User: What surface does this minibinder cover on its target, a DUF1456 family protein from Enterobacterales?

Target sequence: MMNNDVLRSVRYMLNLNNDHLLKILALVEMTVPPQQLASYVKKEGEEGYQPCPDIVMSYFLNGLILQKRGKDENQPAPQFERKMTNNIILKKLRVAFSLKTDDIQAILLEQNFRISVPEVTAMMRAPDHKNYRTCGDQVIRYFLKGLTARVRKG

Starting binder: MTPEEIDQQRQRLEALVAAVQARGTENFSKAELKALERIFDAFFKMFGQLPQFRKPLNQLAFLIMEIKRNQ

Modelled complex:
Amino acid sequence: MMNNDVLRSVRYMLNLNNDHLLKILALVEMTVPPQQLASYVKKEGEEGYQPCPDIVMSYFLNGLILQKRGKDENQPAPQFERKMTNNIILKKLRVAFSLKTDDIQAILLEQNFRISVPEVTAMMRAPDHKNYRTCGDQVIRYFLKGLTARVRKG
Amino acid sequence: MTPEEIDQQRQRLEALVAAVQARGTENFSKAELKALERIFDAFFKMFGQLPQFRKPLNQLAFLIMEIKRNQ
């Protein structure tokens, strides 16, 4: 899934504006010019669109993890990724929202996307693991839709 | 690697950032851009998880993005 789409989805999910997105990035010491951030929340084909770089997405999701956990300094620092995949996006969202693999499966089922808990677990494994499973674009898209429904409902 | 050696690498990265800024992002060839990307990836691999490298790595990443836009 494109980083711009993930960023827009999280902004909508949490009812944030672009200034809030900049503050989340500031938690991980990434200063993005406001006009440049605005380009990252645009859709491909819109005027002023720029693809959101993997490093910006990686740092944004780590900033979100830090914001949601608050001042609990006993938790380990999240891993900063150079490259992003749907698997990494799913892992970081799971951490940010304190979800278990059972919760991910339930969220997807609520969107009529059937997946087993072992398949979700396989998506959490390291890429070199025998049973590693690539997280497809449909999985991450339905997950974001279902997570948004839960977050905005409650 | 010792703490002193790590700090020397941080200083090298900061000097690289300053050099790219001083030269101007419109003044890089495609070959020089590729070299900067390799240098960035090496620094990120070795030091990307250390807090003292976060700011200069972010600065270099945005300079590389600007050089790419100027190609």

Model: It covers a patch of helices and loops. The target's Ile55, Val56 and Tyr59 offer a largely nonpolar helical surface, joined by the stretch from Val28 to Gln36 and a loop running from Pro78 to Arg82. The binder meets them with its second and third helices and the loop between them. All structures and outcomes here are computed predictions, plausible but unconfirmed by measurement. Each variant is compared with the reference, the best design so far.

User: After D41L, how well does this binder bind?

Model: Probably far less well than before. Asp41, in the binder's second helix, forms a salt bridge with the target's Arg82. Leucine has no charge to offer, and the variant cannot be placed reliably on the target, which suggests that the charge pair helps anchor the binder.

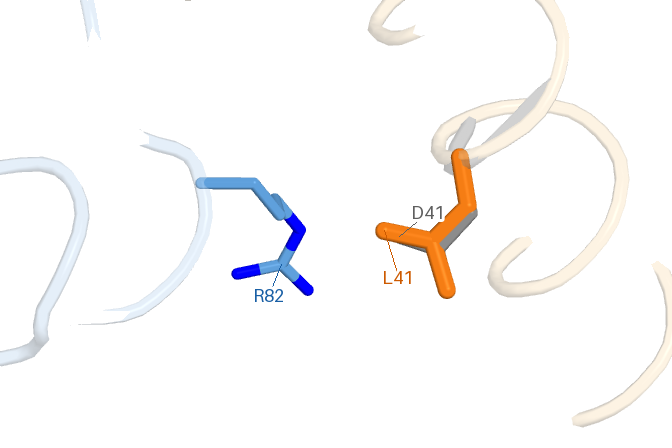
D41L laid onto the reference's pose beside target Arg82, with the old side chain gray, the new one orange and target residues blue. Here and below, any dashes link polar atoms that lie close in one sampled model; some don't hold up in repeat predictions, and the text doesn't count them.

User: Would F44M hurt how the binder sticks to the target?

Model: Yes, it's predicted to hurt badly. Phe44, also in the binder's second helix, nestles among the target's Ile55, Tyr59, Phe80, Glu81 and Arg82. With methionine, no dependable binding arrangement emerges. A slim, flexible chain probably cannot fill this site as a broad ring does.

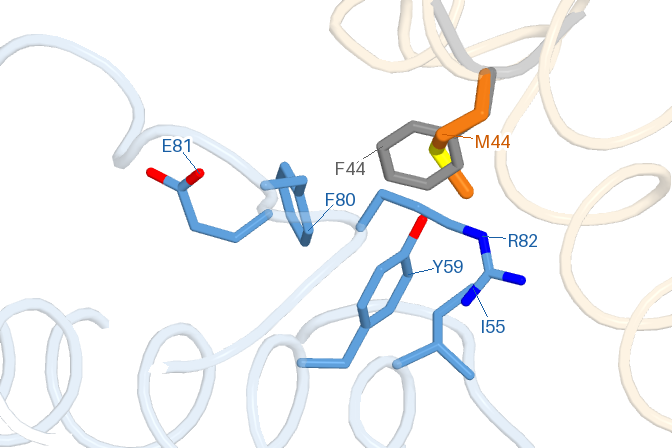
F44M laid onto the reference's pose, with target Ile55, Tyr59, Phe80, Glu81 and Arg82.

User: Choose one label for Q49S: beneficial, detrimental or neutral.

Model: Strongly detrimental, by prediction. Gln49, in the binder's loop, lies against the target's Gln79 and Phe80 and hydrogen bonds to the Phe80 backbone. The serine variant's placement is uncertain. Serine is polar too, but likely too short to reach that backbone.

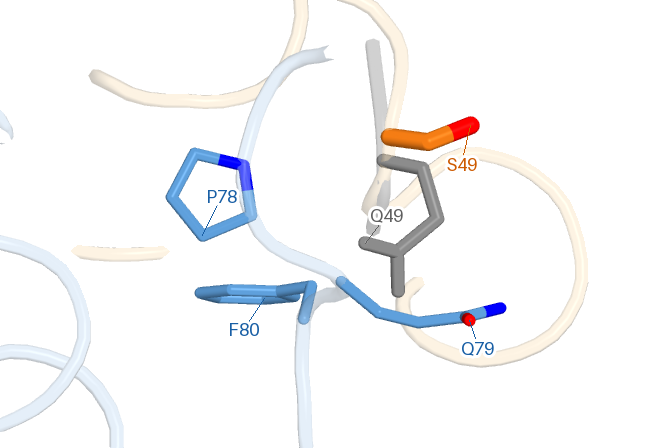
Q49S with target Pro78, Gln79 and Phe80.

User: How well does it bind after R54M?

Model: Probably much less well. Arg54, in the binder's third helix, rests against the target's Val28, Glu29, Tyr59 and Phe80, and methionine keeps those neighbors. The losses are elsewhere: binder Phe44 leaves target Tyr59, binder Asn58 loses its hydrogen bond to the target's Glu29 backbone, and binder Phe62 leaves target Met30. Arginine's positive charge near acidic Glu29 may help seat the whole helix.

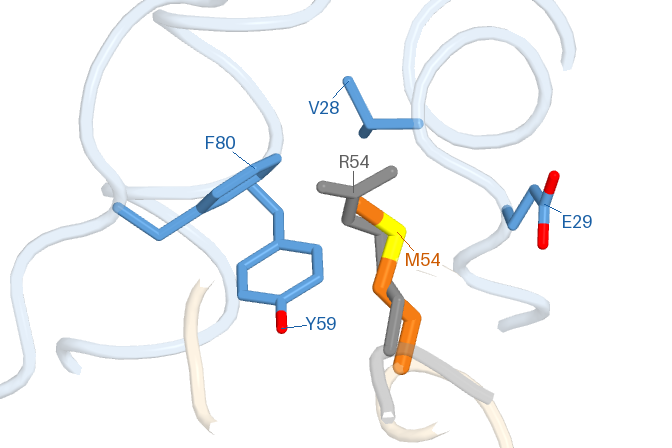
R54M with target Val28, Glu29, Tyr59 and Phe80.

User: Would F44K hurt binding?

Model: Yes, a large loss is expected. The binder gives up the ring that lies between the target's Ile55 and Phe80, and its position becomes unclear. Burying a charge near target Arg82 is probably costly, but since uncharged methionine also fares badly, the missing ring is the likelier shared cause.

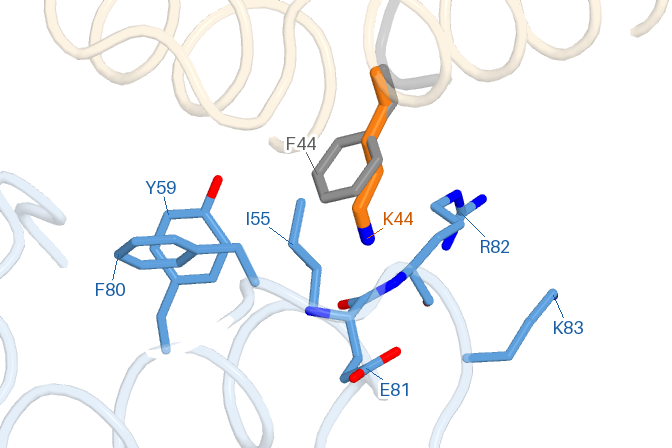
F44K laid onto the reference's pose, with target Ile55, Tyr59 and Phe80 through Lys83.

User: Is R69Y beneficial, detrimental or neutral?

Model: Detrimental, in the prediction. Arg69, near the end of the binder's third helix, only grazes the target's Gln36 and Gln50. Tyrosine settles against Gln50, while binder Asn58 loses touch with target Met30. Accommodating the stiff ring may shift the helix.

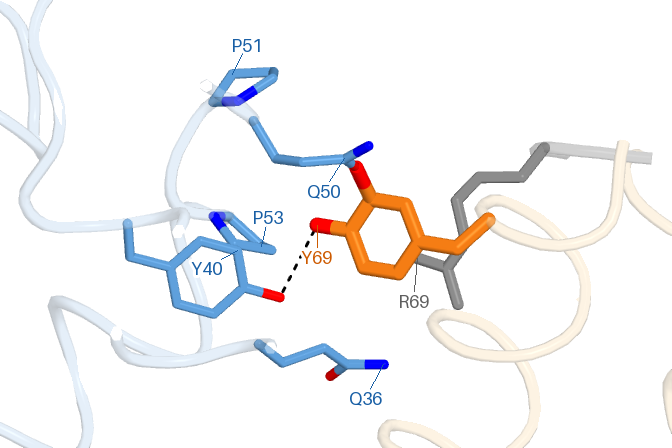
R69Y with target Gln36, Tyr40, Gln50, Pro51 and Pro53.

User: After M65Y, how well does it bind?

Model: Probably far less well. Met65, in the binder's third helix, leans on the target's Pro53. Tyrosine keeps that contact and adds a hydrogen bond to the target's Pro51 backbone, but binder Phe44 parts from target Tyr59. The ring may be too bulky here, costing more than its new bond returns.

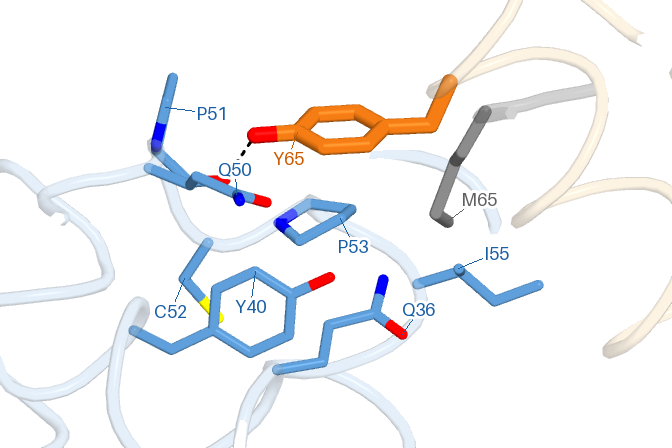
M65Y with target residues including Pro51, Pro53 and Ile55.

User: Would G48L weaken the binder's hold?

Model: Yes, it's predicted to weaken it greatly. Gly48, in the binder's loop, just brushes the target's Tyr59 and Phe80, and the leucine variant finds no settled position. Glycine may permit a close approach or a backbone turn that leucine cannot.

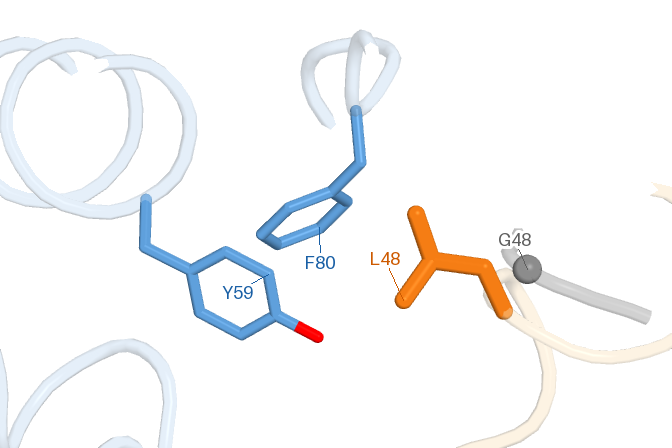
G48L with target Tyr59 and Phe80.

User: Which label fits R54E: beneficial, detrimental or neutral?

Model: Detrimental, by a wide computed margin. Binder Arg54 lies along the target's Val28, Glu29, Tyr59 and Phe80, whereas glutamate leaves the complex poorly defined. Repulsion from Glu29 is plausible. Together with the methionine result, this suggests the site favors a long, positively charged side chain.

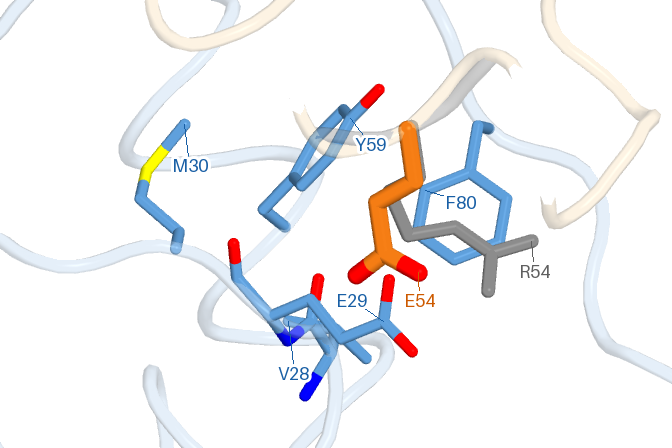
R54E laid onto the reference's pose, with target Val28, Glu29, Met30, Tyr59 and Phe80.

User: How well does it bind with Q49N?

Model: Probably less well, though the drop is smaller than with serine. Asparagine in the binder's loop still touches the target's Gln79 and Phe80 and hydrogen bonds to the Phe80 backbone, so the contacts don't explain the loss. Perhaps the shorter chain makes that bond with more strain. The starting design is still the reference.

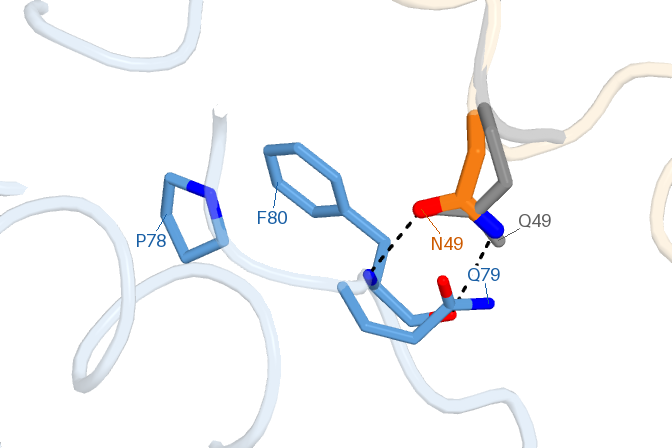
Q49N with target Pro78, Gln79 and Phe80.

User: Would F62M hurt how it sticks?

Model: No, it's predicted to help, actually. Phe62, in the binder's third helix, touches the target's Met30, Val32, Gln36 and Val56, and methionine retains only Val32. However, binder Asn58 gains a hydrogen bond to the target's Val28 backbone, and binder Met65 reaches target Val56. A slimmer side chain may let the helix sit better. This variant becomes the reference.

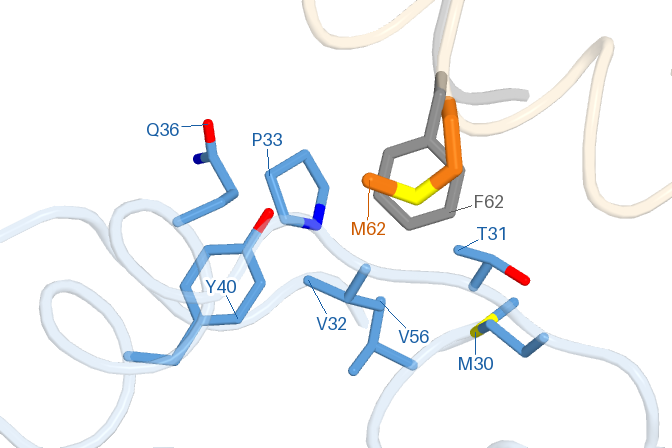
F62M with target residues including Met30, Val32, Gln36 and Val56.

User: Would you call Q11E beneficial, detrimental or neutral?

Model: Neutral, as modelled. Position 11 is in the binder's first helix, where neither glutamine nor glutamate makes lasting contact with the target. The added charge is probably too remote to matter, and the swap isn't kept.

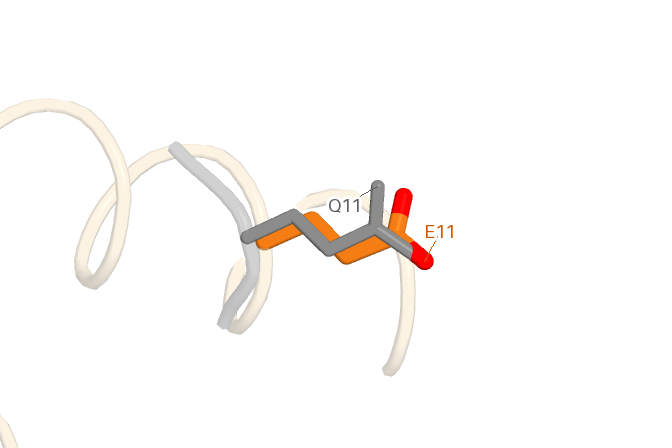
Q11E, with no target residue near enough to draw.

User: After Q49Y, how well does the binder bind?

Model: Probably far less well than the reference. Binder Gln49 fits against the target's Gln79 and Phe80, bonding to the latter's backbone, but tyrosine yields no trustworthy arrangement. Its ring probably cannot reproduce that geometry. With serine and asparagine also worse, glutamine's length and amide both seem to matter.

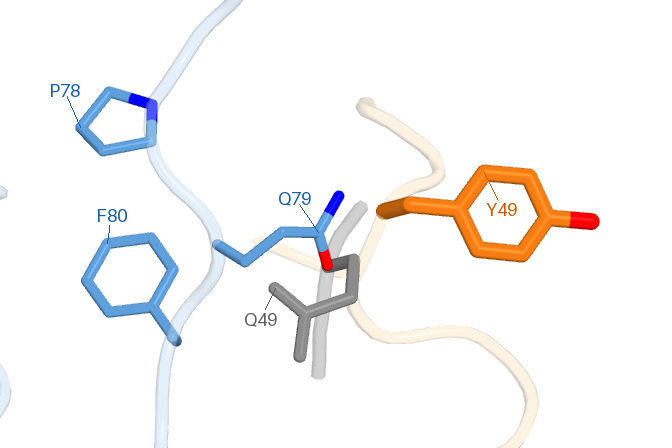
Q49Y with target Pro78, Gln79 and Phe80.

User: Would M65E hurt binding?

Model: No, it's expected to help. Binder Met65 touches the target's Pro53 and Val56, and glutamate keeps only Pro53. Binder Met62 picks up Val56, while binder Gln49 slips from target Gln79. These exchanges don't clearly explain the gain, though a flexible, polar chain may suit this spot better than methionine or bulky tyrosine. M65E joins F62M in the reference.

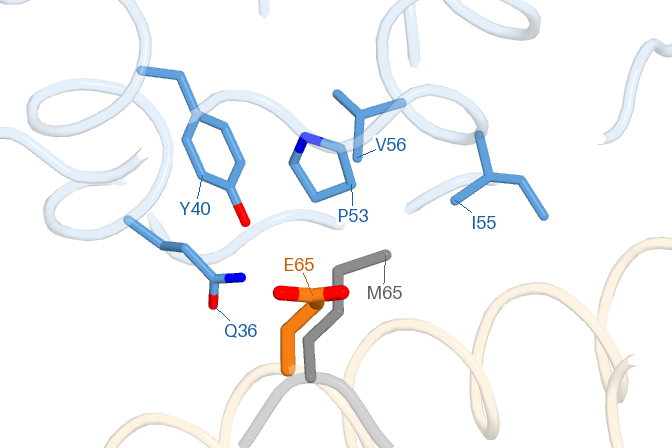
M65E with target Gln36, Tyr40, Pro53, Ile55 and Val56.

User: Pick a label for P51H: beneficial, detrimental or neutral.

Model: The prediction is neutral. The binder's Pro51, at the start of its third helix, skims the target's Glu29, and histidine forms a hydrogen bond with it. That bond may merely replace bonds to water, for little net gain. Proline stays.

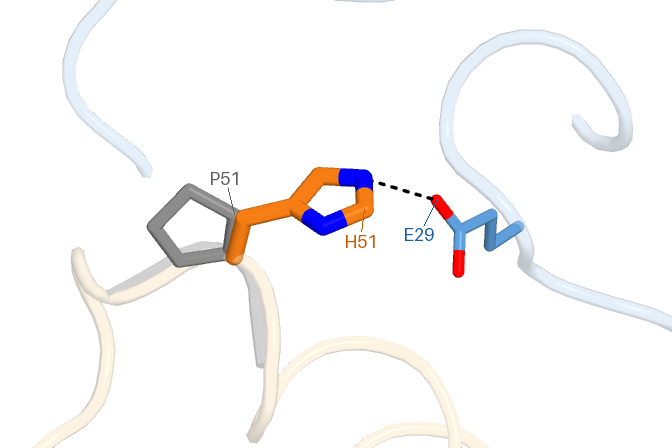
P51H with target Glu29.

User: How well does it bind after N58G?

Model: Probably better than before. Asn58, in the binder's third helix, hydrogen bonds to the target's Val28 and Glu29 backbones and to Tyr59, and lies against Met30 and Tyr59. Glycine has just a hydrogen bond from its own backbone to Tyr59. The backbone of binder Arg54 now also bonds to that tyrosine, and binder Lys55 meets target Glu29, although binder Phe44 loses touch with Tyr59. Removing the side chain plausibly lets the helix draw closer. The swap is carried into the reference.

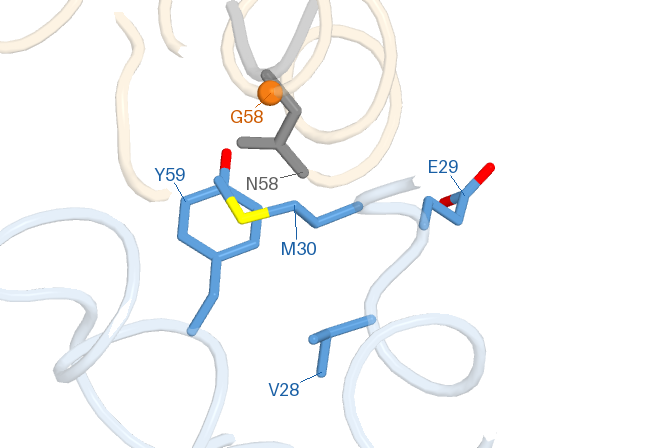
N58G with target Val28, Glu29, Met30 and Tyr59.

User: Would R69M hurt how it sticks to the target?

Model: No, no real effect is predicted. Binder Arg69 hardly reaches the target's Gln50. Methionine rests against target Gln36 instead, and binder Met62 gains contact with Gln36 too. These contacts seem to add little, although a flexible chain may be easier to accommodate than the earlier tyrosine. Arginine stays.

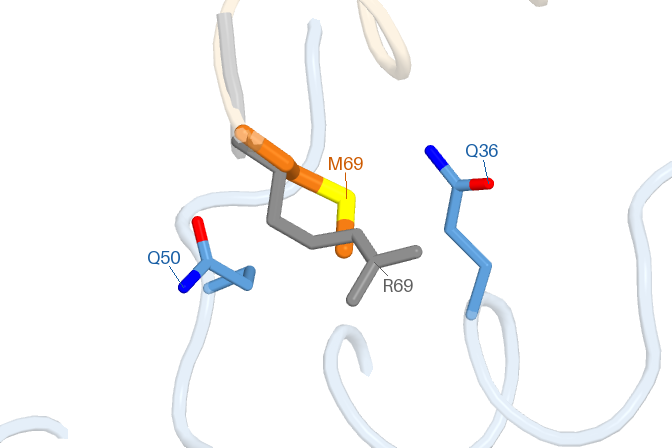
R69M with target Gln36 and Gln50.

User: Which design comes out best overall?

Model: The variant combining F62M, M65E and N58G. It is predicted to bind far better than the start, and its interface is modelled with confidence.

Its sequence: MTPEEIDQQRQRLEALVAAVQARGTENFSKAELKALERIFDAFFKMFGQLPQFRKPLGQLAMLIEEIKRNQ

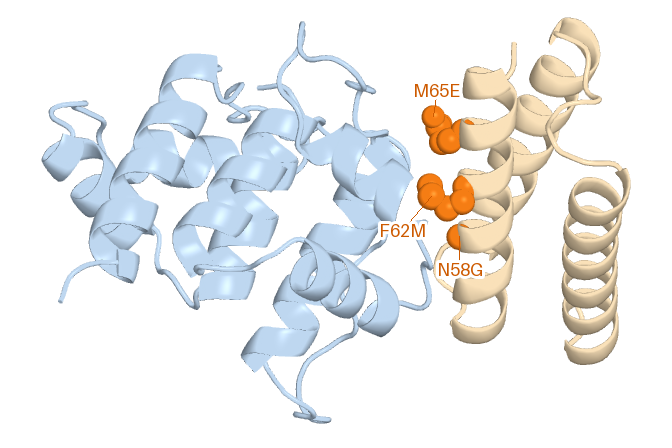
The whole final complex, with the target pale blue, the binder pale orange and the changes N58G, F62M and M65E marked as orange spheres.

User: What does this target want from a binder?

Model: The predictions favor an aromatic ring at binder position 44, set among the target's Ile55, Phe80, Glu81 and Arg82, and an acidic Asp41 paired with that arginine. Binder Phe40 and Ala61 also cover target Ile55, though no variant tests them. In the binder's loop, they favor tiny Gly48 and a full-length Gln49 that reaches the target's Phe80 backbone.

Along the binder's third helix, they favor long, positive Arg54 against the target's Val28, Tyr59 and Phe80, glycine at 58 beside target Tyr59, flexible, nonpolar Met62 against target Met30, Val32 and Val56, and glutamate at 65 beside target Pro53.

They argue against removing the binder's charges at 41 and 54, replacing the ring at 44, resizing 49, or putting leucine at 48 or tyrosine at 65 or 69. Extra contacts at 51 and 69 bring no predicted gain. The favored binder keeps its anchors and carries less bulk at 58 and 62, where its third helix faces the target.